Designing a minibinder for a Micrococcales anti-anti-sigma factor

This site asks a binder to cover exposed hydrophobic side chains while accommodating the charged and polar groups around them. Burying a greasy surface is generally favorable, but burying a charge without a partner is costly. The target is an anti-anti-sigma factor from Micrococcales, and the binder is a helical protein of 87 residues. All structures and binding outcomes here come from computation, not measurement.

Target sequence: MIEVSTSGTGAQITVTDDLDLATGAAADAVQRRLALLERPMITVDLCRMNFMDSTGAAWLITLADQSRHRDGRVHLLGASARDLFVLEVCGAIDLFTINHRHQCADATHATA

Starting binder: MEKERIRSLMADTRETLRLLAASKVPEDIREERGRWLRSDLEMLESMYAQRESPESAEDRQSILLILRVVAQMIKQIIREINAAAGN

Backbone model:
């Protein structure tokens, strides 16, 4: 599930459970909504994400790339070691601002 | 042709799944990586059958690139772990 909320500084996207083909329509709607923002300051919170596939990874990368072209930023919170490794091998990790020390409030999110 | 590329990627993804299932990677990693590959394979099968696919050609190409890289990454992890376990 993908939820979006706006703040005075930008937008916050919360991913819960899965980020895959089944979430594609919701992900596309979020991208269209955020495309209206100039210089978007976006936070993507992955603390409650349990699963991602290549469709989900492509969505994250596309979001970050589109935001950079509009002089925006994408901050990534709660990314697991697996998530970061996938972004690295895809050559996309530099598109994000990553807080490696972020601790998720409700997750038993061991360093993985 | 795009169908030829999709068929090749389906074969590679299936092979990677077989290698992962026979590997010595820890069970939790094998389950997570296997779920990723099966989800990617389902997407490839849908694209091949022309049932459901991302709307733009650019989106489709990005997804195909990423799933290829993910399969390569998983095969490399399997090789490293199998070698460390004494094959």
């Amino acid at each position: 599930m993908i939820e979006v909320s706006t703040s005075g500084t930008g937008a916050q996207i919360t991913v819960t459970d899965d980020l895959d083909l089944a979430t594609g329509a919701a992900a596309d709607a979020v991208q269209r909504r955020l495309a209206l923002l100039e210089r978007p300051m976006i936070t993507v919170d992955l603390c409650r994400m349990n699963f991602m596939d290549s469709t989900g990874a492509a969505w994250l990368i596309t979001l970050a790339d589109q935001s950079r072209h509009r002089d925006g930023r994408v901050h990534l919170l709660g990314a697991s070691a697996r998530d970061l490794f996938v972004l690295e091998v895809c050559g996309a990790i530099d598109l994000f601002t990553i807080n490696h020390r972020h601790q998720c409030a409700d997750a038993t999110h061991a360093t993985a | 042709m795009e169908k030829e590329r999709i068929r090749s990627l389906m074969a590679d993804t299936r092979e990677t799944l077989r290698l992962l299932a026979a590997s010595k990677v820890p069970e939790d990693i094998r389950e997570e990586r296997g779920r990723w590959l099966r989800s990617d394979l389902e997407m490839l099968e849908s694209m091949y059958a022309q049932r459901e696919s991302p709307e733009s050609a650019e989106d489709r190409q990005s997804i195909l690139l990423i799933l290829r890289v993910v399969a390569q990454m998983i095969k490399q992890i399997i090789r490293e772990i199998n070698a460390a376990a004494g094959n």

The binder initially meets the target through its second and third helices. Each round modifies the incumbent, the best design so far, and is judged against it.

1. What does S62L do in the binder's third helix? Predicted binding is stronger. The serine has no lasting contact, whereas leucine rests against the target's A58 and I61, probably covering hydrophobic surface that serine cannot reach. The substitution is kept.

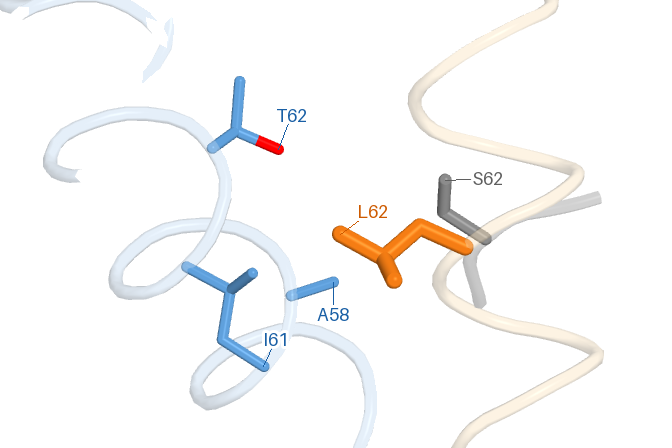
S62L beside target A58, I61 and T62, with the old side chain gray, the new one orange and target residues blue. The close-ups each come from a single predicted structure, whose polar contacts are dashed; the text counts only contacts that most of the models share.

2. How does D59N, a turn earlier in that helix, fare? It ranks higher and joins the incumbent. Aspartate only grazes the target's T62, and asparagine only grazes A58 and T62, so the contacts explain little. Removing a negative charge near the target's D28 may be the benefit.

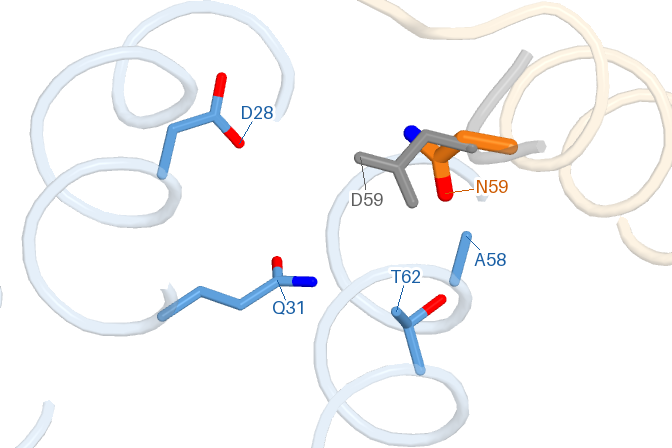
D59N with target D28, Q31, A58 and T62.

3. What follows from M73R, farther along the third helix? Predicted binding is far weaker, and the variant is dropped. Methionine lies against the target's F85 and V86, while the arginine variant yields no reliable bound structure. A charge is probably a poor match for this hydrophobic patch.

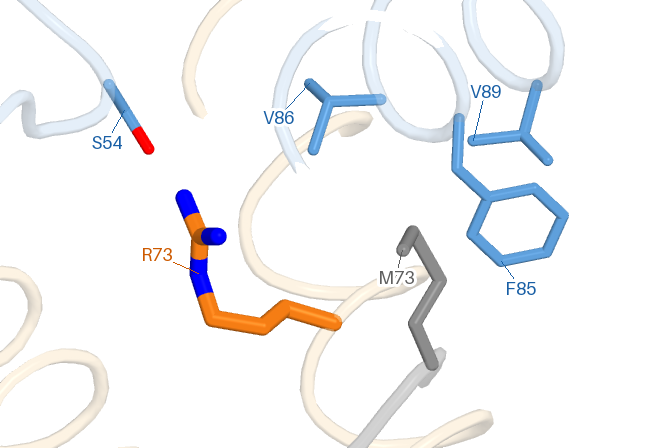
M73R, overlaid on the earlier pose, with target S54, F85, V86 and V89.

4. What happens when E32M and R33E in the second helix accompany I63E and M73F in the third? The set ranks much lower and is discarded. The binder docks differently: position 32 trades its salt bridge with the target's R82 for packing on L21, and position 33 leaves R82 to hydrogen-bond with S54, close to the like-charged D53. Position 63 loses the target's T55, and F73 settles around M52, D53 and V86. No single substitution can be blamed.

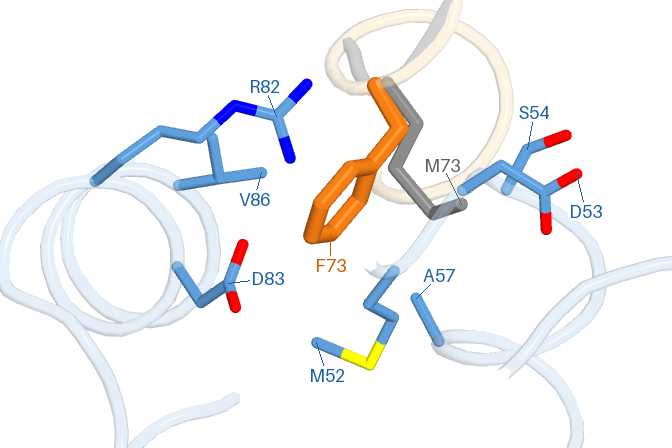
M73F, with the old binder overlaid on the new pose, near target M52, D53, S54, R82 and V86.

5. Does W36Y, in the second helix, change the prediction? Yes, it is expected to hurt greatly and is not kept. Tryptophan spans the target's M52, D53, S54, R82 and V86 and hydrogen-bonds to S54. With tyrosine, no dependable pose emerges. The smaller ring may provide too little anchorage in this particular design.

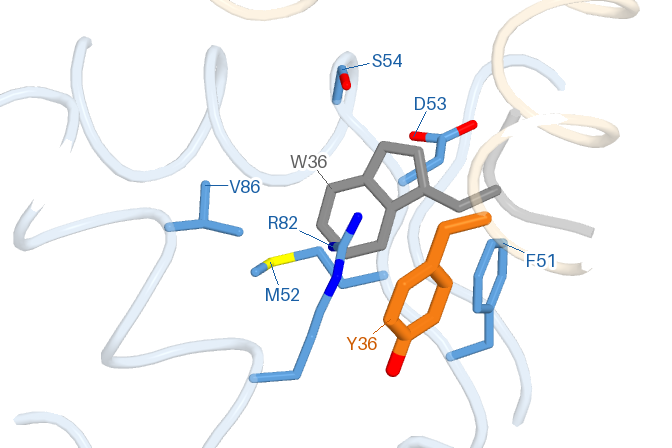
W36Y with target M52, D53, S54, R82 and V86.

6. What about I66M, in the middle of the third helix? Predicted binding is sharply reduced, so isoleucine stays. It nestles among the target's S54, A57, A58, I61 and C90, whereas the methionine variant cannot be placed with confidence. Both residues are hydrophobic, suggesting that isoleucine's compact, branched shape matters.

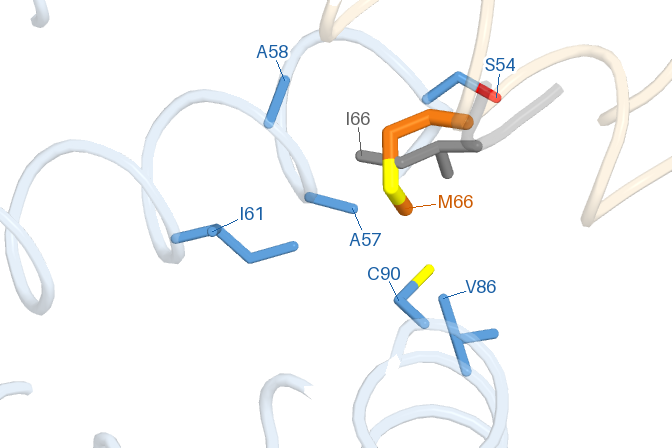
I66M with target S54, A57, A58, I61 and C90.

7. How does S39R in the second helix compare? It ranks far lower and is set aside. Serine touches the target's F51 and hydrogen-bonds to D53, while the arginine variant has no trustworthy pose. Acidic target residues lie nearby, but charge matching alone is apparently insufficient in this design.

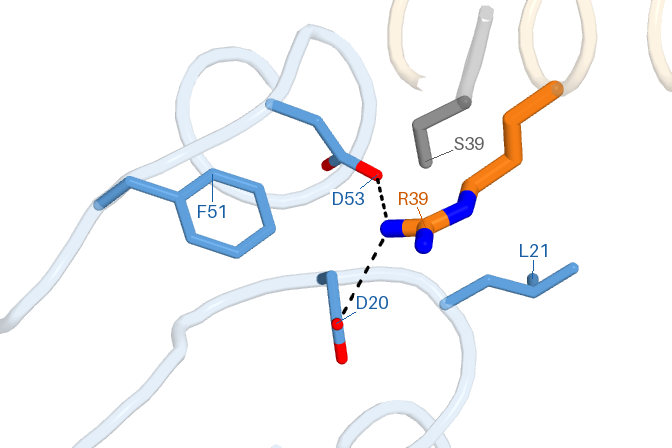
S39R with target D20, L21, F51 and D53.

8. What comes of pairing W36Y with M73R? The pair is predicted to impair binding severely, and the incumbent stands. No convincing complex remains to replace tryptophan's contacts around the target's S54 or methionine's with F85 and V86. Neither substitution compensates for the other.

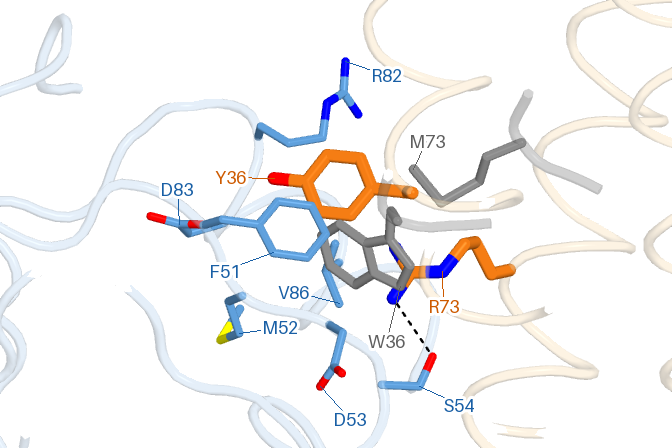
W36Y and M73R with target M52, D53, S54, R82 and V86.

9. What is the effect of combining E32D, W36Y, E55F and N59R? Predicted binding is improved, and all four are carried forward. The binder's D32 preserves the salt bridge to R82, and Y36 hydrogen-bonds to the target's S54, including its backbone. In the binder's loop, F55 replaces an unengaged glutamate and covers the target's L21, G24 and T55. The binder's R59 forms a salt bridge with D28, hydrogen-bonds to Q31 and T62, and lies along A58 and W59. Binder R33 also moves from R82 onto F85. These added contacts may explain why tyrosine is now tolerated, although no substitution can take sole credit.

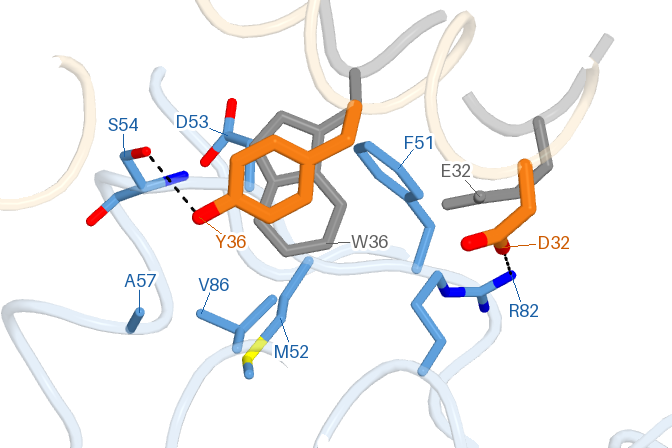
W36Y and E32D with target M52, D53, S54, R82 and V86.

10. Where do M43V in the second helix and R59E, L62W and V69W in the third leave the design? Predicted binding is much weaker, and none is retained. V43 packs against the target's T55, W62 still meets A58, and W69 moves from V89 to A57 and C90. Glutamate at binder position 59 loses all of arginine's steady contacts. Repulsion from the target's D28 is a plausible cause, though the bulky tryptophans may contribute.

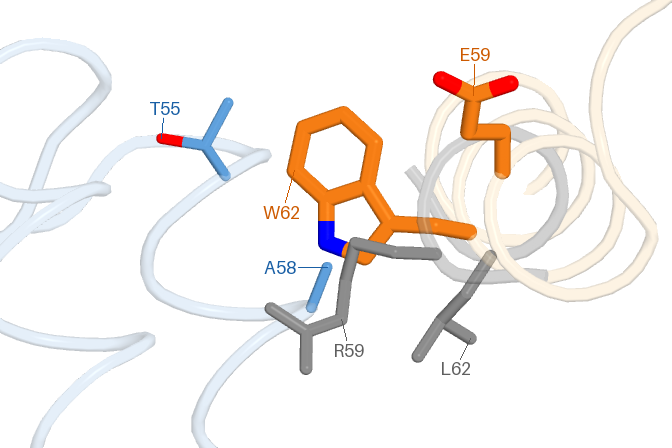
R59E and L62W, with the old binder overlaid on the new pose, near target T55 and A58.

11. What does trimming the third helix with L67A do? It is expected to help and enters the incumbent. Both residues hydrogen-bond to the target's S54 through the backbone, and the binder's R59 loses its packing on W59. These contacts do not account for the gain.

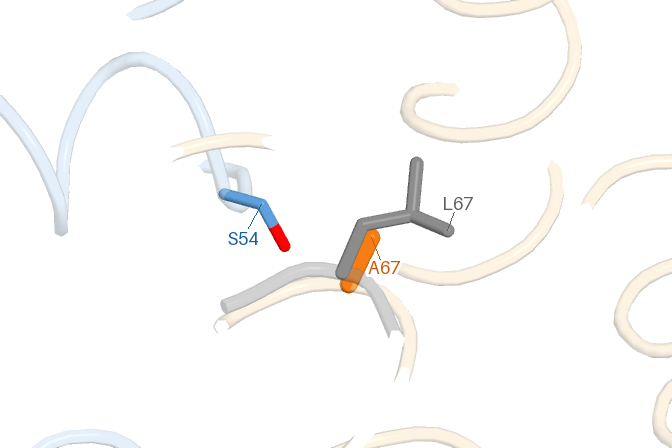
L67A with target S54.

12. How do Y36T and R59K perform together? The pair ranks lower and is not adopted. Threonine only brushes the surface that tyrosine covers, and the hydrogen bonds to the target's S54 disappear. Lysine keeps the links to D28 and Q31 but loses the hydrogen bond to T62 and the packing on A58. Either loss could outweigh a new contact between binder V70 and target V86.

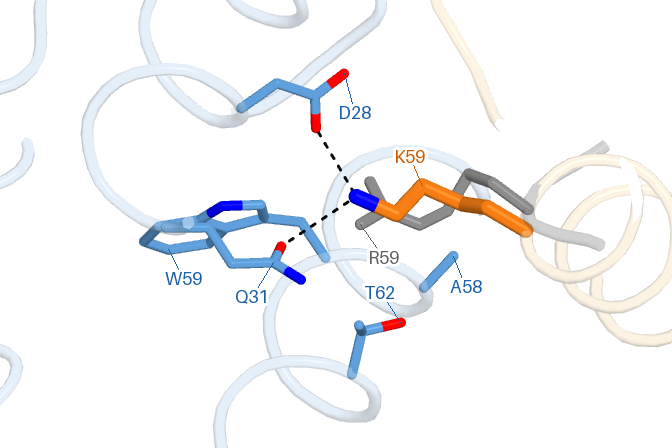
R59K with target D28, Q31, A58, W59 and T62.

13. What results from S39K and D40H, neighbors in the second helix? Predicted binding is greatly reduced, leaving the incumbent in place. Lysine exchanges serine's hydrogen bond to the target's D53 for a salt bridge with D18. Histidine packs on D53 but lacks aspartate's hydrogen bonds to S54, and binder Y36 loses its own bonds to S54 as well. Disrupting that network probably costs more than the salt bridge supplies.

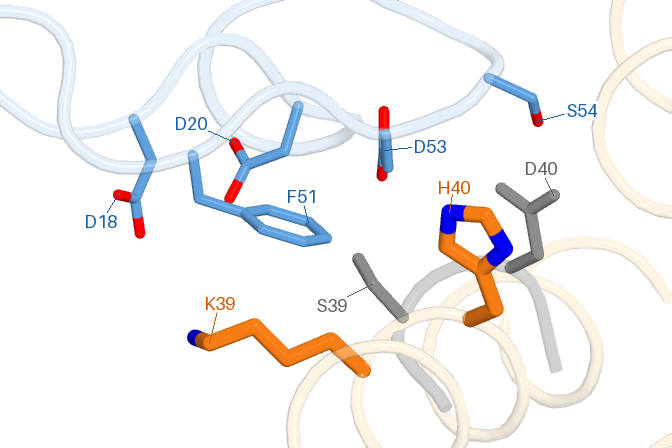
S39K and D40H with target D18, D20, F51, D53 and S54.

14. What does D32P do in the second helix? Predicted binding is essentially unchanged, so aspartate remains. Proline still leans on the target's R82 but cannot form a salt bridge, suggesting that this charge pair contributes little.

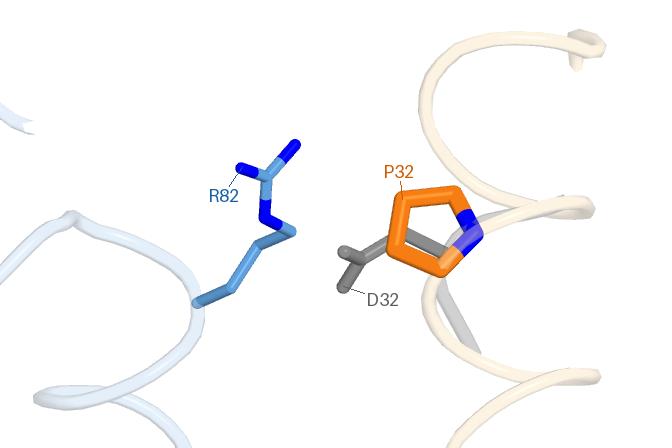
D32P with target R82.

15. How does the third helix respond to I66G? The variant ranks far lower and is dropped. Glycine scarcely reaches the target's S54 and C90 and loses A57 and A58, while binder I77 comes away from F85. Removing the side chain probably leaves a cavity and may loosen the helix. Together with I66M, this points to a need for a close fit.

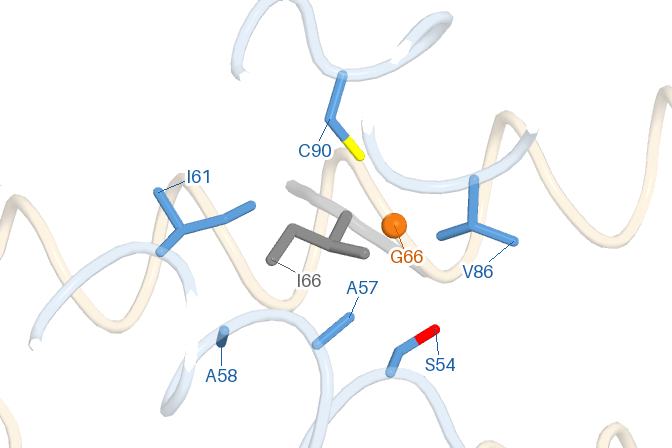
I66G with target S54, A57, A58 and C90.

16. What happens with S39R in the second helix and V69L in the third? Predicted binding is stronger, and both are kept. Arginine forms salt bridges with the target's D18 and D20 while resting on F51, and binder Y36 and D40 retain their hydrogen bonds to S54. Leucine only skims V89 and C90, where valine packs on V89. The contrast with round 7 could reflect V69L or the substitutions accumulated in between.

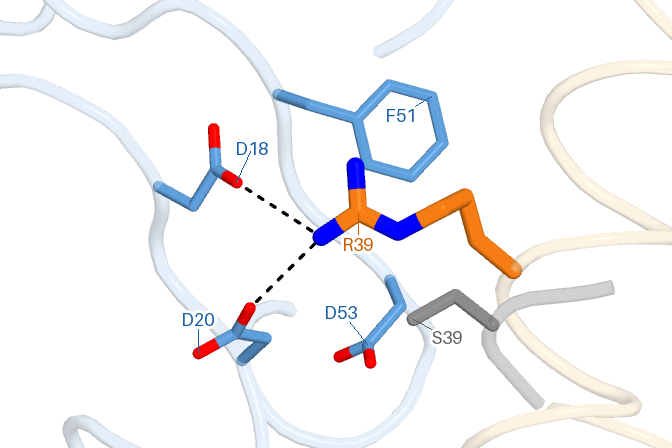
S39R with target D18, D20, F51 and D53.

The design from round 16 is the overall best. It ranks far higher than the start and has a confidently predicted interface, carrying E32D, W36Y, S39R, E55F, D59R, S62L, L67A and V69L.

Final binder: MEKERIRSLMADTRETLRLLAASKVPEDIREDRGRYLRRDLEMLESMYAQRESPFSAERRQLILLIARLVAQMIKQIIREINAAAGN

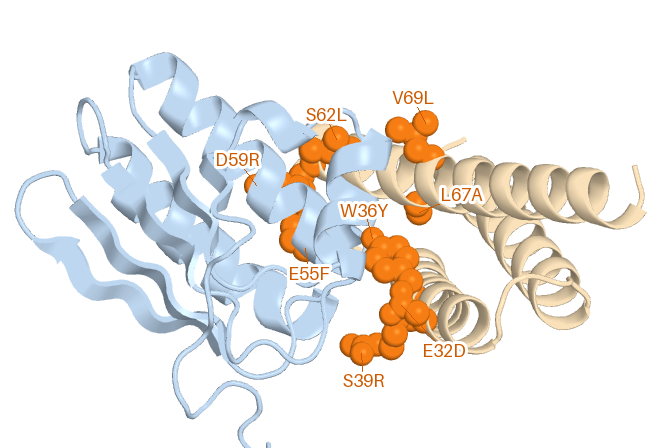
The final complex, with the target pale blue, the binder pale orange and side chains that differ from the start as orange spheres.

The predictions favor a closely fitted hydrophobic center: isoleucine at binder position 66 against the target's A57, A58 and C90, leucine at 62 on A58, and methionine at 73 on the patch around F85. Beside it, they favor an aromatic hydrogen-bonding residue at 36 and aspartate at 40, both engaging the target's S54. At the edges, the best combinations place phenylalanine at 55 over the target's L21, arginine at 59 facing D28, and arginine at 39 facing D18 and D20. Alanine is preferred to leucine at 67, while the salt bridge at 32 appears dispensable.

The predictions argue against a positive charge at binder position 73, a negative charge at 59, a longer or absent side chain at 66, and changes that break the hydrogen bonds to S54. Tyrosine at 36 and arginine at 39 are favored only in combination with other substitutions, so each should be judged within the design that carries it.